Researcher: The target is a bacterial plasmid stabilization protein: MRLQWSGKALSDLVRLHEFLAAVNKPAAARVVKSLTAATAGLIANPRIGEKREEFEPGEVRRILVGQYEMRYEIVESTVYVLRLWHTREER

The starting antibody Fv is: VH: EVQLVESGGGLVQPGGSLRLSCAASGFTLRDNIMSWVRQAPGKGLEWVANIITPVGLKYYLDSLKGRFTISRDNAKNSLYLQMNSLRAEDTAVYYCARIDLNYALALDPWGQGTLVTVSS VL: DIQMTQSPSSLSASVGDRVTITCRASQGIDLLLAWYQQKPGKAPKLLLYAASYLQSGVPSRFSGSGSGTDFTLTISSLQPEDFATYYCQQHDFTSSTFGQGTKVEIK

Structure prediction before any mutation:
Amino acid sequence: MRLQWSGKALSDLVRLHEFLAAVNKPAAARVVKSLTAATAGLIANPRIGEKREEFEPGEVRRILVGQYEMRYEIVESTVYVLRLWHTREER
Amino acid sequence: EVQLVESGGGLVQPGGSLRLSCAASGFTLRDNIMSWVRQAPGKGLEWVANIITPVGLKYYLDSLKGRFTISRDNAKNSLYLQMNSLRAEDTAVYYCARIDLNYALALDPWGQGTLVTVSS
Amino acid sequence: DIQMTQSPSSLSASVGDRVTITCRASQGIDLLLAWYQQKPGKAPKLLLYAASYLQSGVPSRFSGSGSGTDFTLTISSLQPEDFATYYCQQHDFTSSTFGQGTKVEIK
Repeated sequence: MRLQWSGKALSDLVRLHEFLAAVNKPAAARVVKSLTAATAGLIANPRIGEKREEFEPGEVRRILVGQYEMRYEIVESTVYVLRLWHTREER
Repeated sequence: EVQLVESGGGLVQPGGSLRLSCAASGFTLRDNIMSWVRQAPGKGLEWVANIITPVGLKYYLDSLKGRFTISRDNAKNSLYLQMNSLRAEDTAVYYCARIDLNYALALDPWGQGTLVTVSS
Repeated sequence: DIQMTQSPSSLSASVGDRVTITCRASQGIDLLLAWYQQKPGKAPKLLLYAASYLQSGVPSRFSGSGSGTDFTLTISSLQPEDFATYYCQQHDFTSSTFGQGTKVEIK
């Protein structure tokens, strides 16, 4: 399995980091590290996330990483990281 | 296929300026995070600067802030490092590298480097 | 700032030896540690990422372990092409710190 971050997922990561860094820089750094490390888990077990049927025929899933949600899609042998949110954000 | 090529190094006097270039091929620079790393002769690796290319956020080694500016030109698929007020301690080989989220923020690939010598 | 301390600074070894290099972070960095190999006059080459994952094309005699603050690179049976300088690196996208390097020389 390969991993690919979308440009929108990168922008989400930056937004989440900068929001938290304004009040707690060490926590913001840990969040980036945790979200990045979680993608290694997806490579080893890509179907661990909850399937999101509203996106069919695409295989879109989500996982929770602490207080954050990661949405990703599996296409052939590639996991595409699509979006990131804080669990209390509106989508 | 993915390749980075630095250029623009050379000999410069203290207090001078120099602009380094890094041409990217095999990927779109705009969709990536890019980095400059330097290595003084006989010394270890030292991080210089990052740019988060899609949003244009820039980060610098604290001691270089104000003297060095990282930038990019999306039309030319190129990364730049503007170096001003150069000092002898800035003498180094300068590498550009891609920060790869797919490899947990590791640097891959690296360019071959370009030598900057700051000397009277 | 996070400081990275490598040990030893240099070592001498023979072909076939088991080599261990350590890297210690001044603060916890989770698994976000990379190892690079650099030969004289060449750019660094990524060996391992996320502490323990081999980059494509890297021989299986290279392995990594650790998390948090203490990390190890191991070469199980040193080969002639492995005589080089090795660097650890911690990274977030706002800054980065390298260890000072470990030079592996032929005995």

Modeller: All structures and binding effects here are computed, not measured.

Researcher: With each chain numbered sequentially, light D92 forms a salt bridge with target K33. What does light D92S do?

Modeller: Computed binding goes down sharply, and the variant has no reliable pose. Serine cannot supply the negative charge, which probably matters in this starting design.

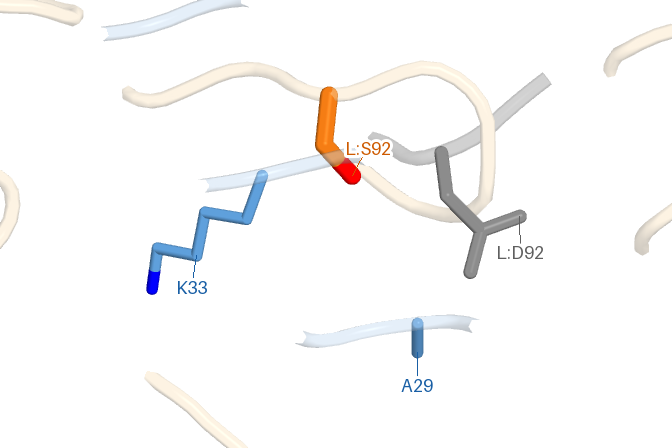
Light D92S is shown near target A29 and K33, with the old side chain gray, the new one orange and target residues blue. Only one of the repeated predictions is pictured each time, with dashes for its possible hydrogen bonds; a bond that most other predictions lack is treated as absent in the text.

Researcher: Heavy A104 only grazes target T36. What about heavy A104G?

Modeller: It ranks worse, and its placement is uncertain. Glycine may loosen the CDR-H3 loop, costing more than that faint contact suggests.

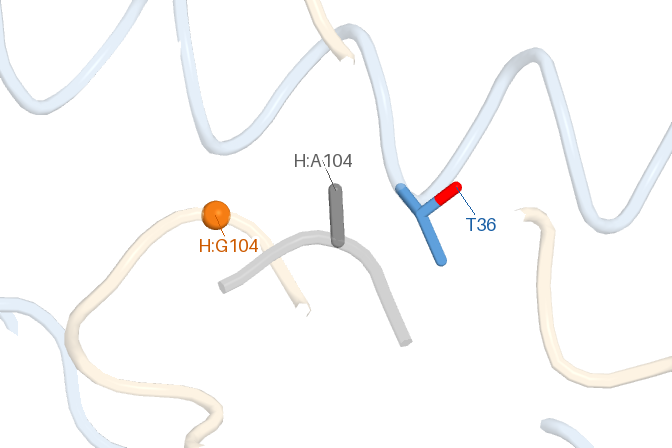
Heavy A104G is shown beside target T36.

Researcher: Light L32, in CDR-L1, rests against target K33 and T36. How does light L32V fare?

Modeller: The modelled interaction gets much stronger, making this the best design so far. Valine keeps both contacts, and heavy L101 gains a backbone hydrogen bond to target W5. The shorter side chain may let the antibody settle more snugly against the helix.

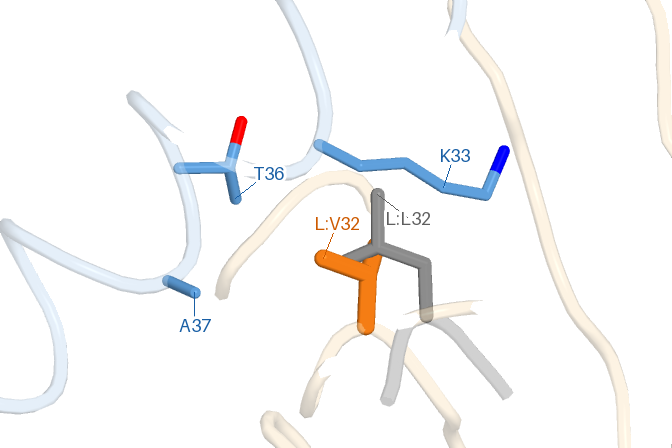
Light L32V is shown with target K33, T36 and A37.

Researcher: Building on that, take heavy D31R + heavy N102I. The aspartate skims target L10, while the asparagine lies against target L3 and Q4 and hydrogen-bonds to the W5 backbone.

Modeller: That ranks far worse, with no dependable pose. Isoleucine's side chain cannot hydrogen-bond to the target strand, a plausible cost, though the arginine could also contribute.

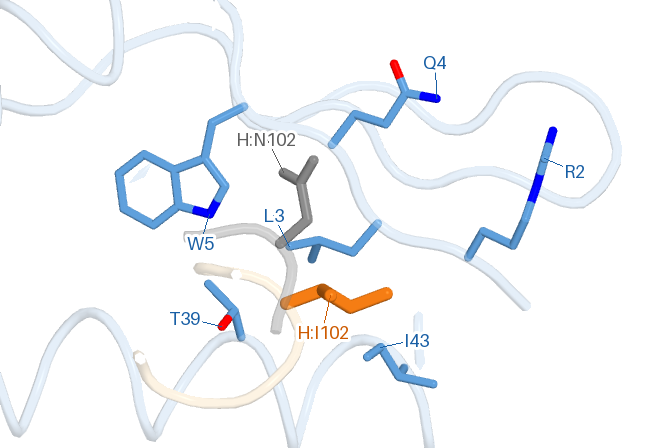
Heavy N102I is shown near target L3, Q4 and W5.

Researcher: And light L31I + D92V + F93Y? Light L31 contacts target A37, light D92 now sits against target A29, and light F93 nestles among target L13, V14, H17 and V32.

Modeller: Computed binding goes down steeply, leaving the new contacts uncertain. Tyrosine's hydroxyl may suit that largely nonpolar patch poorly, but the three edits cannot be separated.

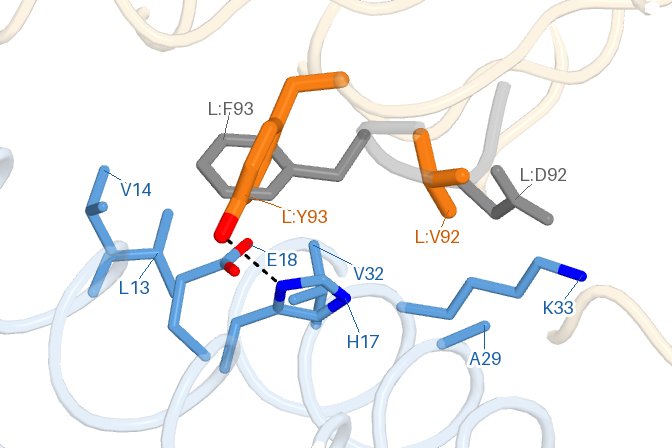
Light F93Y + D92V is shown with target L13, V14, H17, A29 and V32.

Researcher: Heavy L101 leans on target W5 and L10, with a backbone hydrogen bond to W5, and light L31 meets target A37. What comes of heavy L101R + light L31V?

Modeller: The modelled interaction gets far weaker, and no clear pose emerges. Putting a charge against tryptophan and leucine is the likelier problem, although the valine may share the blame.

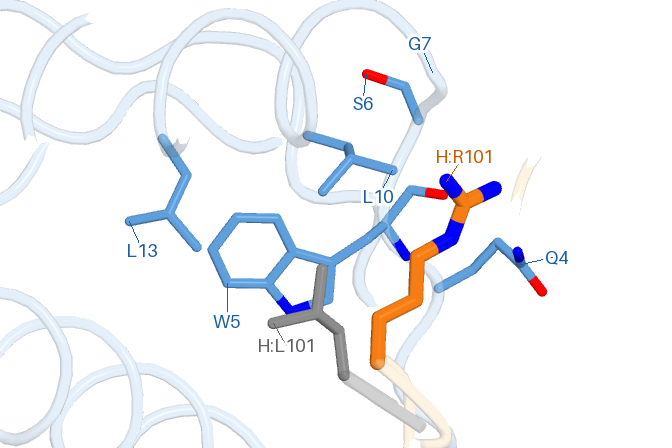
Heavy L101R, laid onto the earlier design's pose, is shown near target W5, L10 and L13.

Researcher: Consider heavy N102S + light D30I + light F93T. The asparagine holds target L3 through W5, the aspartate touches target A37, and the phenylalanine covers the patch around target L13 and V32.

Modeller: This variant ranks far worse and cannot be placed reliably. Serine may be too short to reach the strand, and threonine too small to replace the ring, but neither effect is isolated.

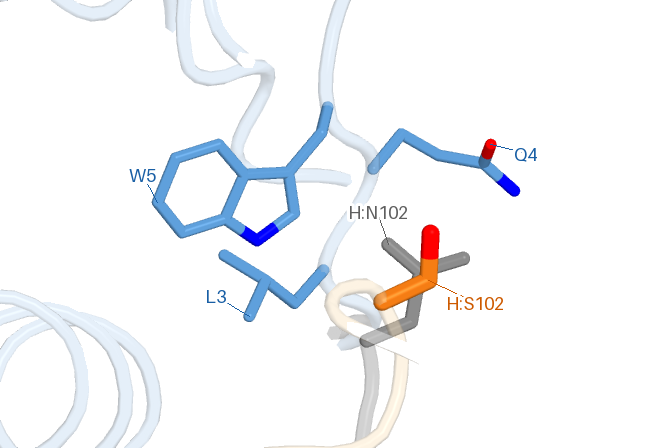
Heavy N102S is shown with target L3, Q4 and W5.

Researcher: What about heavy D31Y + light Y53S? Heavy D31 brushes target L10; light Y53, in CDR-L2, lies on target A40 and I43 and hydrogen-bonds to the A40 backbone.

Modeller: Computed binding goes down a long way, and the geometry is unresolved. Serine probably lacks the reach for the old tyrosine's packing and hydrogen bond, though added bulk at heavy 31 may matter too.

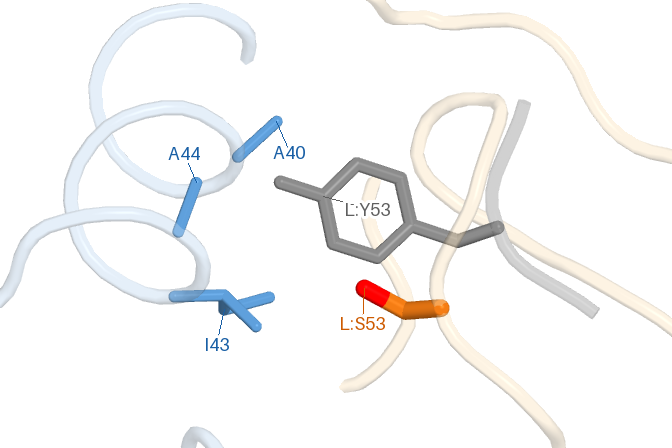
Light Y53S is shown near target A40, I43 and A44.

Researcher: Heavy N102 bonds to the strand at target W5, while heavy L105 just reaches target V32 and T36. How does heavy N102V + L105F do?

Modeller: It ranks far worse, without a trustworthy pose. Every replacement of this asparagine has accompanied a large loss, suggesting its amide matters, but each came with other edits. Here phenylalanine might also crowd the helix.

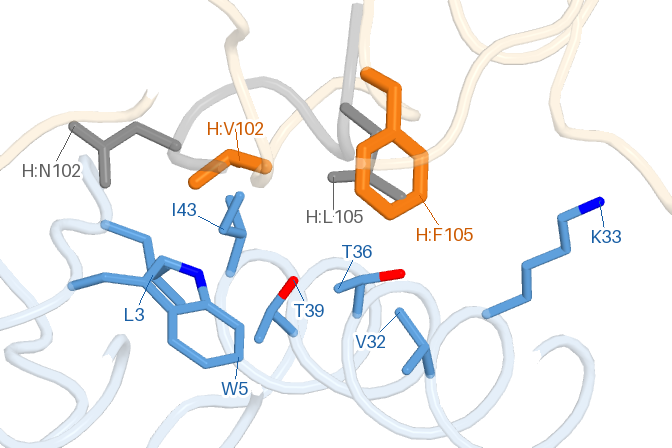
Heavy N102V + L105F is shown with target L3, W5, V32 and T36.

Researcher: And heavy L105M alone, at that same faint contact with target V32 and T36?

Modeller: The modelled interaction gets weaker. Methionine does settle against target T36, so the contacts don't explain the loss.

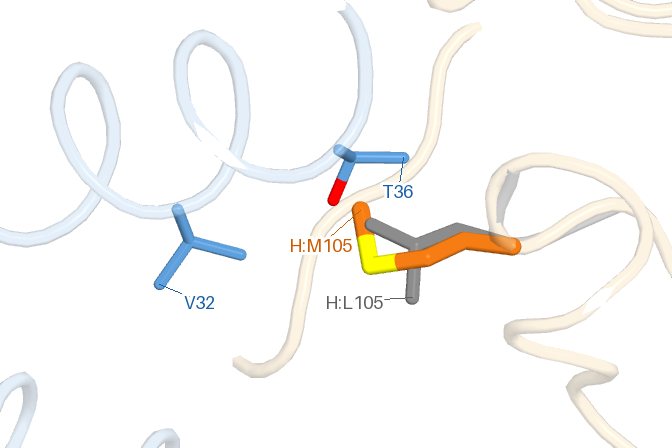
Heavy L105M is shown beside target V32 and T36.

Researcher: Light D30 sits against target A37. What happens with light D30F?

Modeller: Computed binding goes down markedly, even though the ring contacts both target S34 and A37. The packing doesn't account for that; perhaps the negative charge is useful near target R30 and K33.

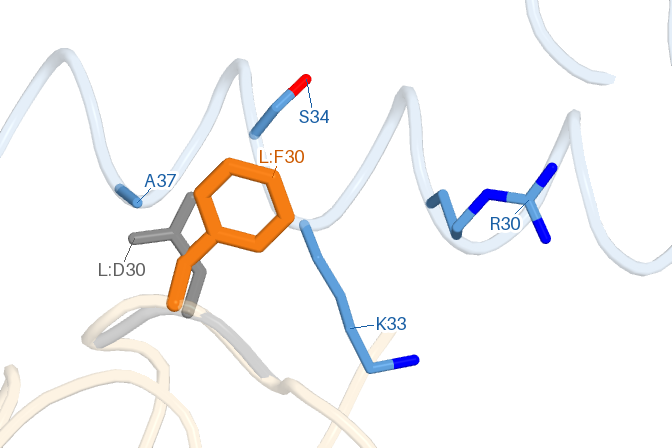
Light D30F is shown with target R30, K33, S34 and A37.

Researcher: What does heavy L105H do, where the leucine grazes target V32 and T36?

Modeller: It ranks far worse, and its contacts cannot be read with confidence. A rigid, polar ring probably fits this spot less well than an aliphatic chain.

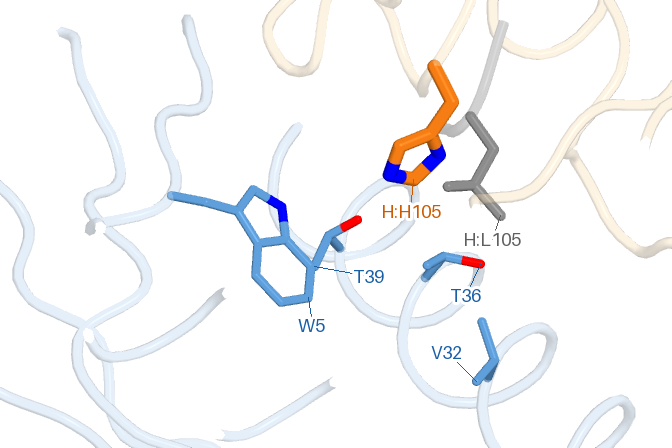
Heavy L105H is shown near target W5, V32, T36 and T39.

Researcher: Take heavy I33K + light I29Q + light V32H. Heavy I33 contacts target L10, light I29 contacts target K33, and light V32 meets target K33 and T36.

Modeller: The modelled interaction gets much weaker, with no settled arrangement. All three edits swap nonpolar packing residues for polar or charged ones, and any could be responsible.

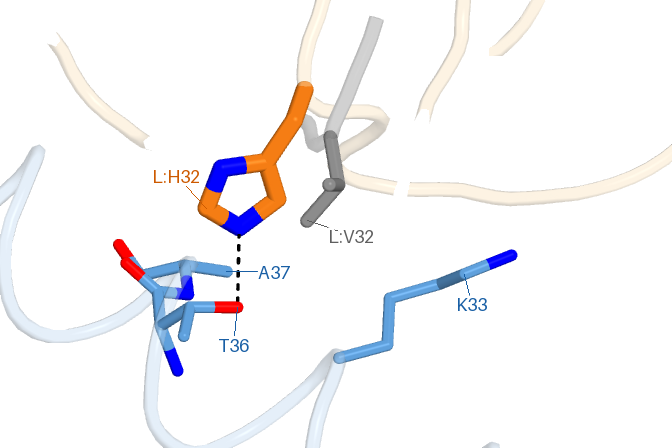
Light V32H is shown with target K33, T36 and A37.

Researcher: How about heavy P54M + heavy L105M + light T94E? The proline rests on target L10, the leucine skims target V32 and T36, and the threonine brushes target H17.

Modeller: Computed binding goes up, and all three edits enter the best design so far. Light E94 lies against target H17 and forms a salt bridge with target K25. Heavy M54 grazes target G7, L10 and S11, heavy M105 presses on target V32, and light H91 gains a backbone hydrogen bond to target K33. The salt bridge is a plausible contributor, especially as heavy L105M ranks worse alone, but no single edit can take the credit.

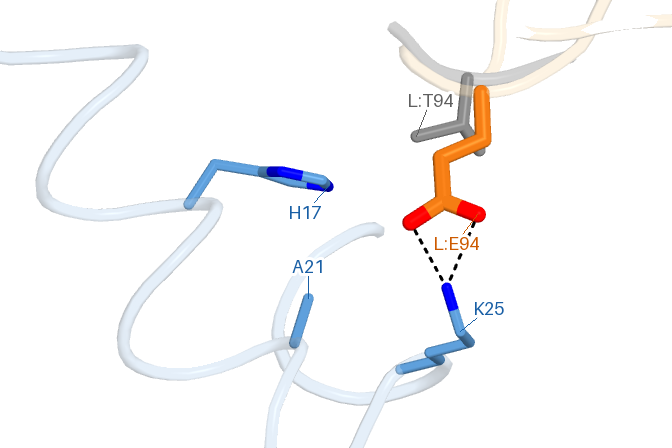
Light T94E is shown near target H17, A21 and K25.

Researcher: From there, what of heavy Y59K + heavy L101F + light Y53W? Heavy Y59 hydrogen-bonds to target E18. Heavy L101 contacts target W5, L10 and L13, and light Y53 contacts target A40 and I43, each with its hydrogen bond.

Modeller: The variant ranks worse. Lysine makes a salt bridge with target E18, and phenylalanine keeps leucine's contacts. Tryptophan lies on target I43 and A44 without the A40 bond. The links from light H91 to target K33 and light E94 to target K25 also disappear, so the losses probably outweigh the new charge pair.

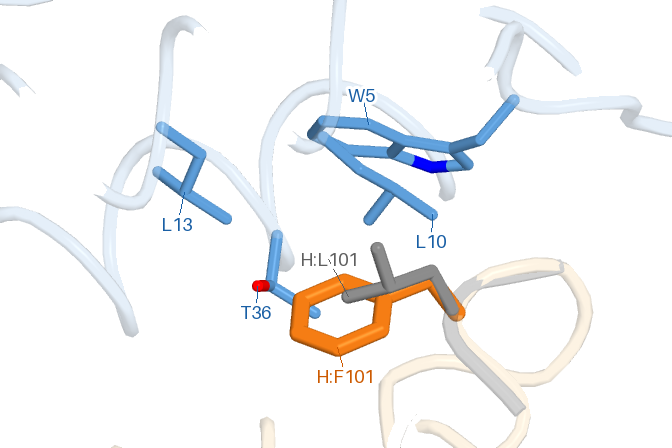
Heavy L101F is shown with target W5, L10, L13 and T36.

Researcher: And heavy Y59A by itself, at the tyrosine that hydrogen-bonds to target E18?

Modeller: Computed binding goes down heavily, with no credible pose. Alanine offers neither the reach nor a polar group, which suggests that target E18 needs a partner here.

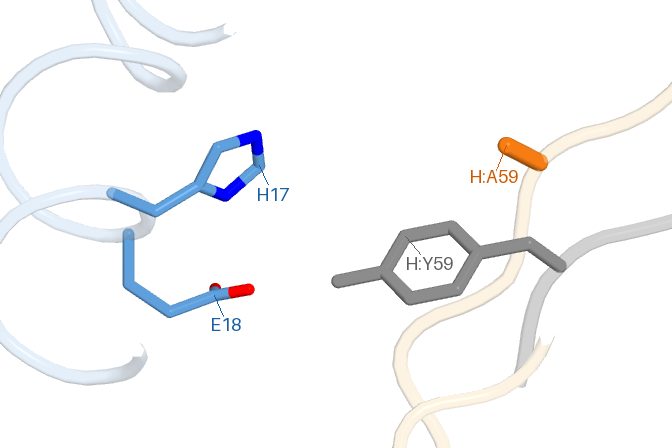
Heavy Y59A is shown beside target H17 and E18.

Researcher: Heavy L57 leans on target E18, light V32 on target K33 and T36, and light Y53 on target I43 and A40, whose backbone it bonds. What does heavy L57Y + light V32Y + light Y53N give?

Modeller: A far weaker modelled interaction, and an uncertain placement. Tyrosine may be too bulky at light 32, where valine outranks leucine, though either other edit could hurt as well.

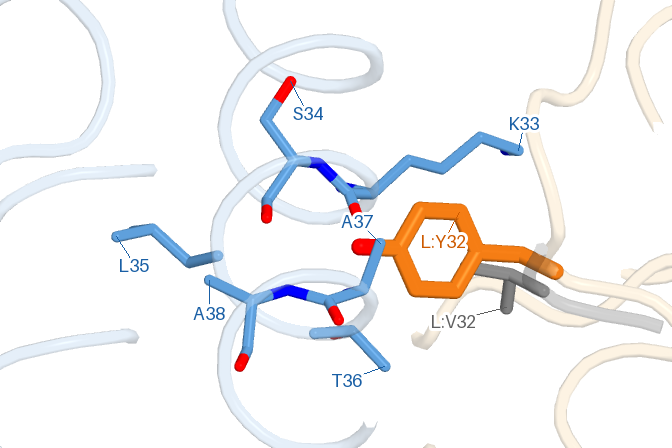
Light V32Y, laid onto the earlier design's pose, is shown near target K33, T36 and A37.

Researcher: Heavy Y103 has no consistent target contact, and light L31 now only skims target A37. How does heavy Y103L + light L31N fare?

Modeller: It ranks better, so both edits are kept. Heavy L103 still lacks a stable contact, and light N31 grazes target A37 and A40. Light V32 adds packing against target A37, while heavy M105 loses its packing against target V32. The benefit may be indirect; these contacts don't clearly explain it.

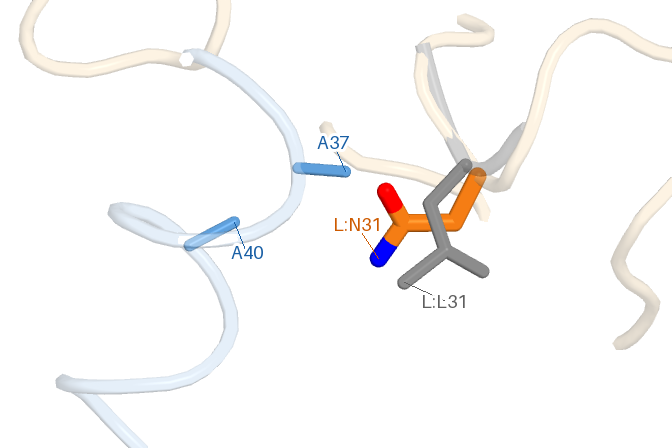
Light L31N is shown with target A37 and A40.

Researcher: Which design is best overall?

Modeller: The one carrying heavy P54M + Y103L + L105M and light L31N + L32V + T94E. It ranks far better than the start, and its interface is predicted with confidence: VH: EVQLVESGGGLVQPGGSLRLSCAASGFTLRDNIMSWVRQAPGKGLEWVANIITMVGLKYYLDSLKGRFTISRDNAKNSLYLQMNSLRAEDTAVYYCARIDLNLAMALDPWGQGTLVTVSS VL: DIQMTQSPSSLSASVGDRVTITCRASQGIDNVLAWYQQKPGKAPKLLLYAASYLQSGVPSRFSGSGSGTDFTLTISSLQPEDFATYYCQQHDFESSTFGQGTKVEIK

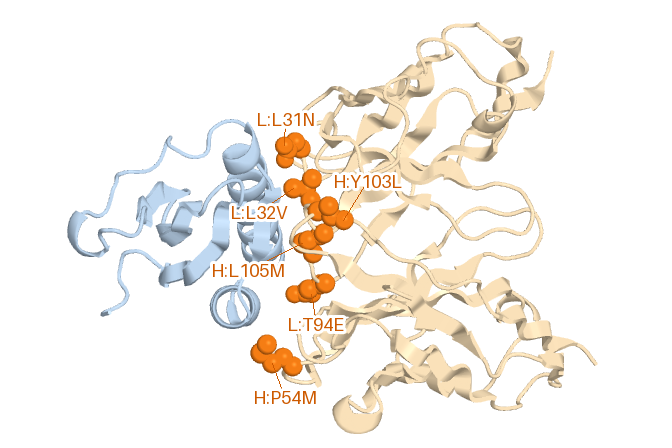
The whole final complex is shown with the target pale blue, the binder pale orange and side chains that differ from the start as orange spheres.

Researcher: What does this target want from a binder?

Modeller: The predictions favor nonpolar packing framed by hydrogen bonds. Heavy I33, I52 and L101 cover target W5, L10 and V14, while the ring of light F93 sits among target L13, V14, H17 and V32. Around them, the amide of heavy N102 bonds to the target W5 backbone, and tyrosines at heavy 59 and light 53 reach target E18 and the A40 backbone.

They also favor a compact valine at light 32, aspartates at light 30 and 92 and, less certainly, glutamate at light 94 facing target K25. They argue against glycine at heavy 104, histidine at heavy 105 and alanine at heavy 59. On the evidence of combined edits only, they also discourage rings at light 32, charges at heavy 33 or 101, and replacing heavy N102, light Y53 or light F93.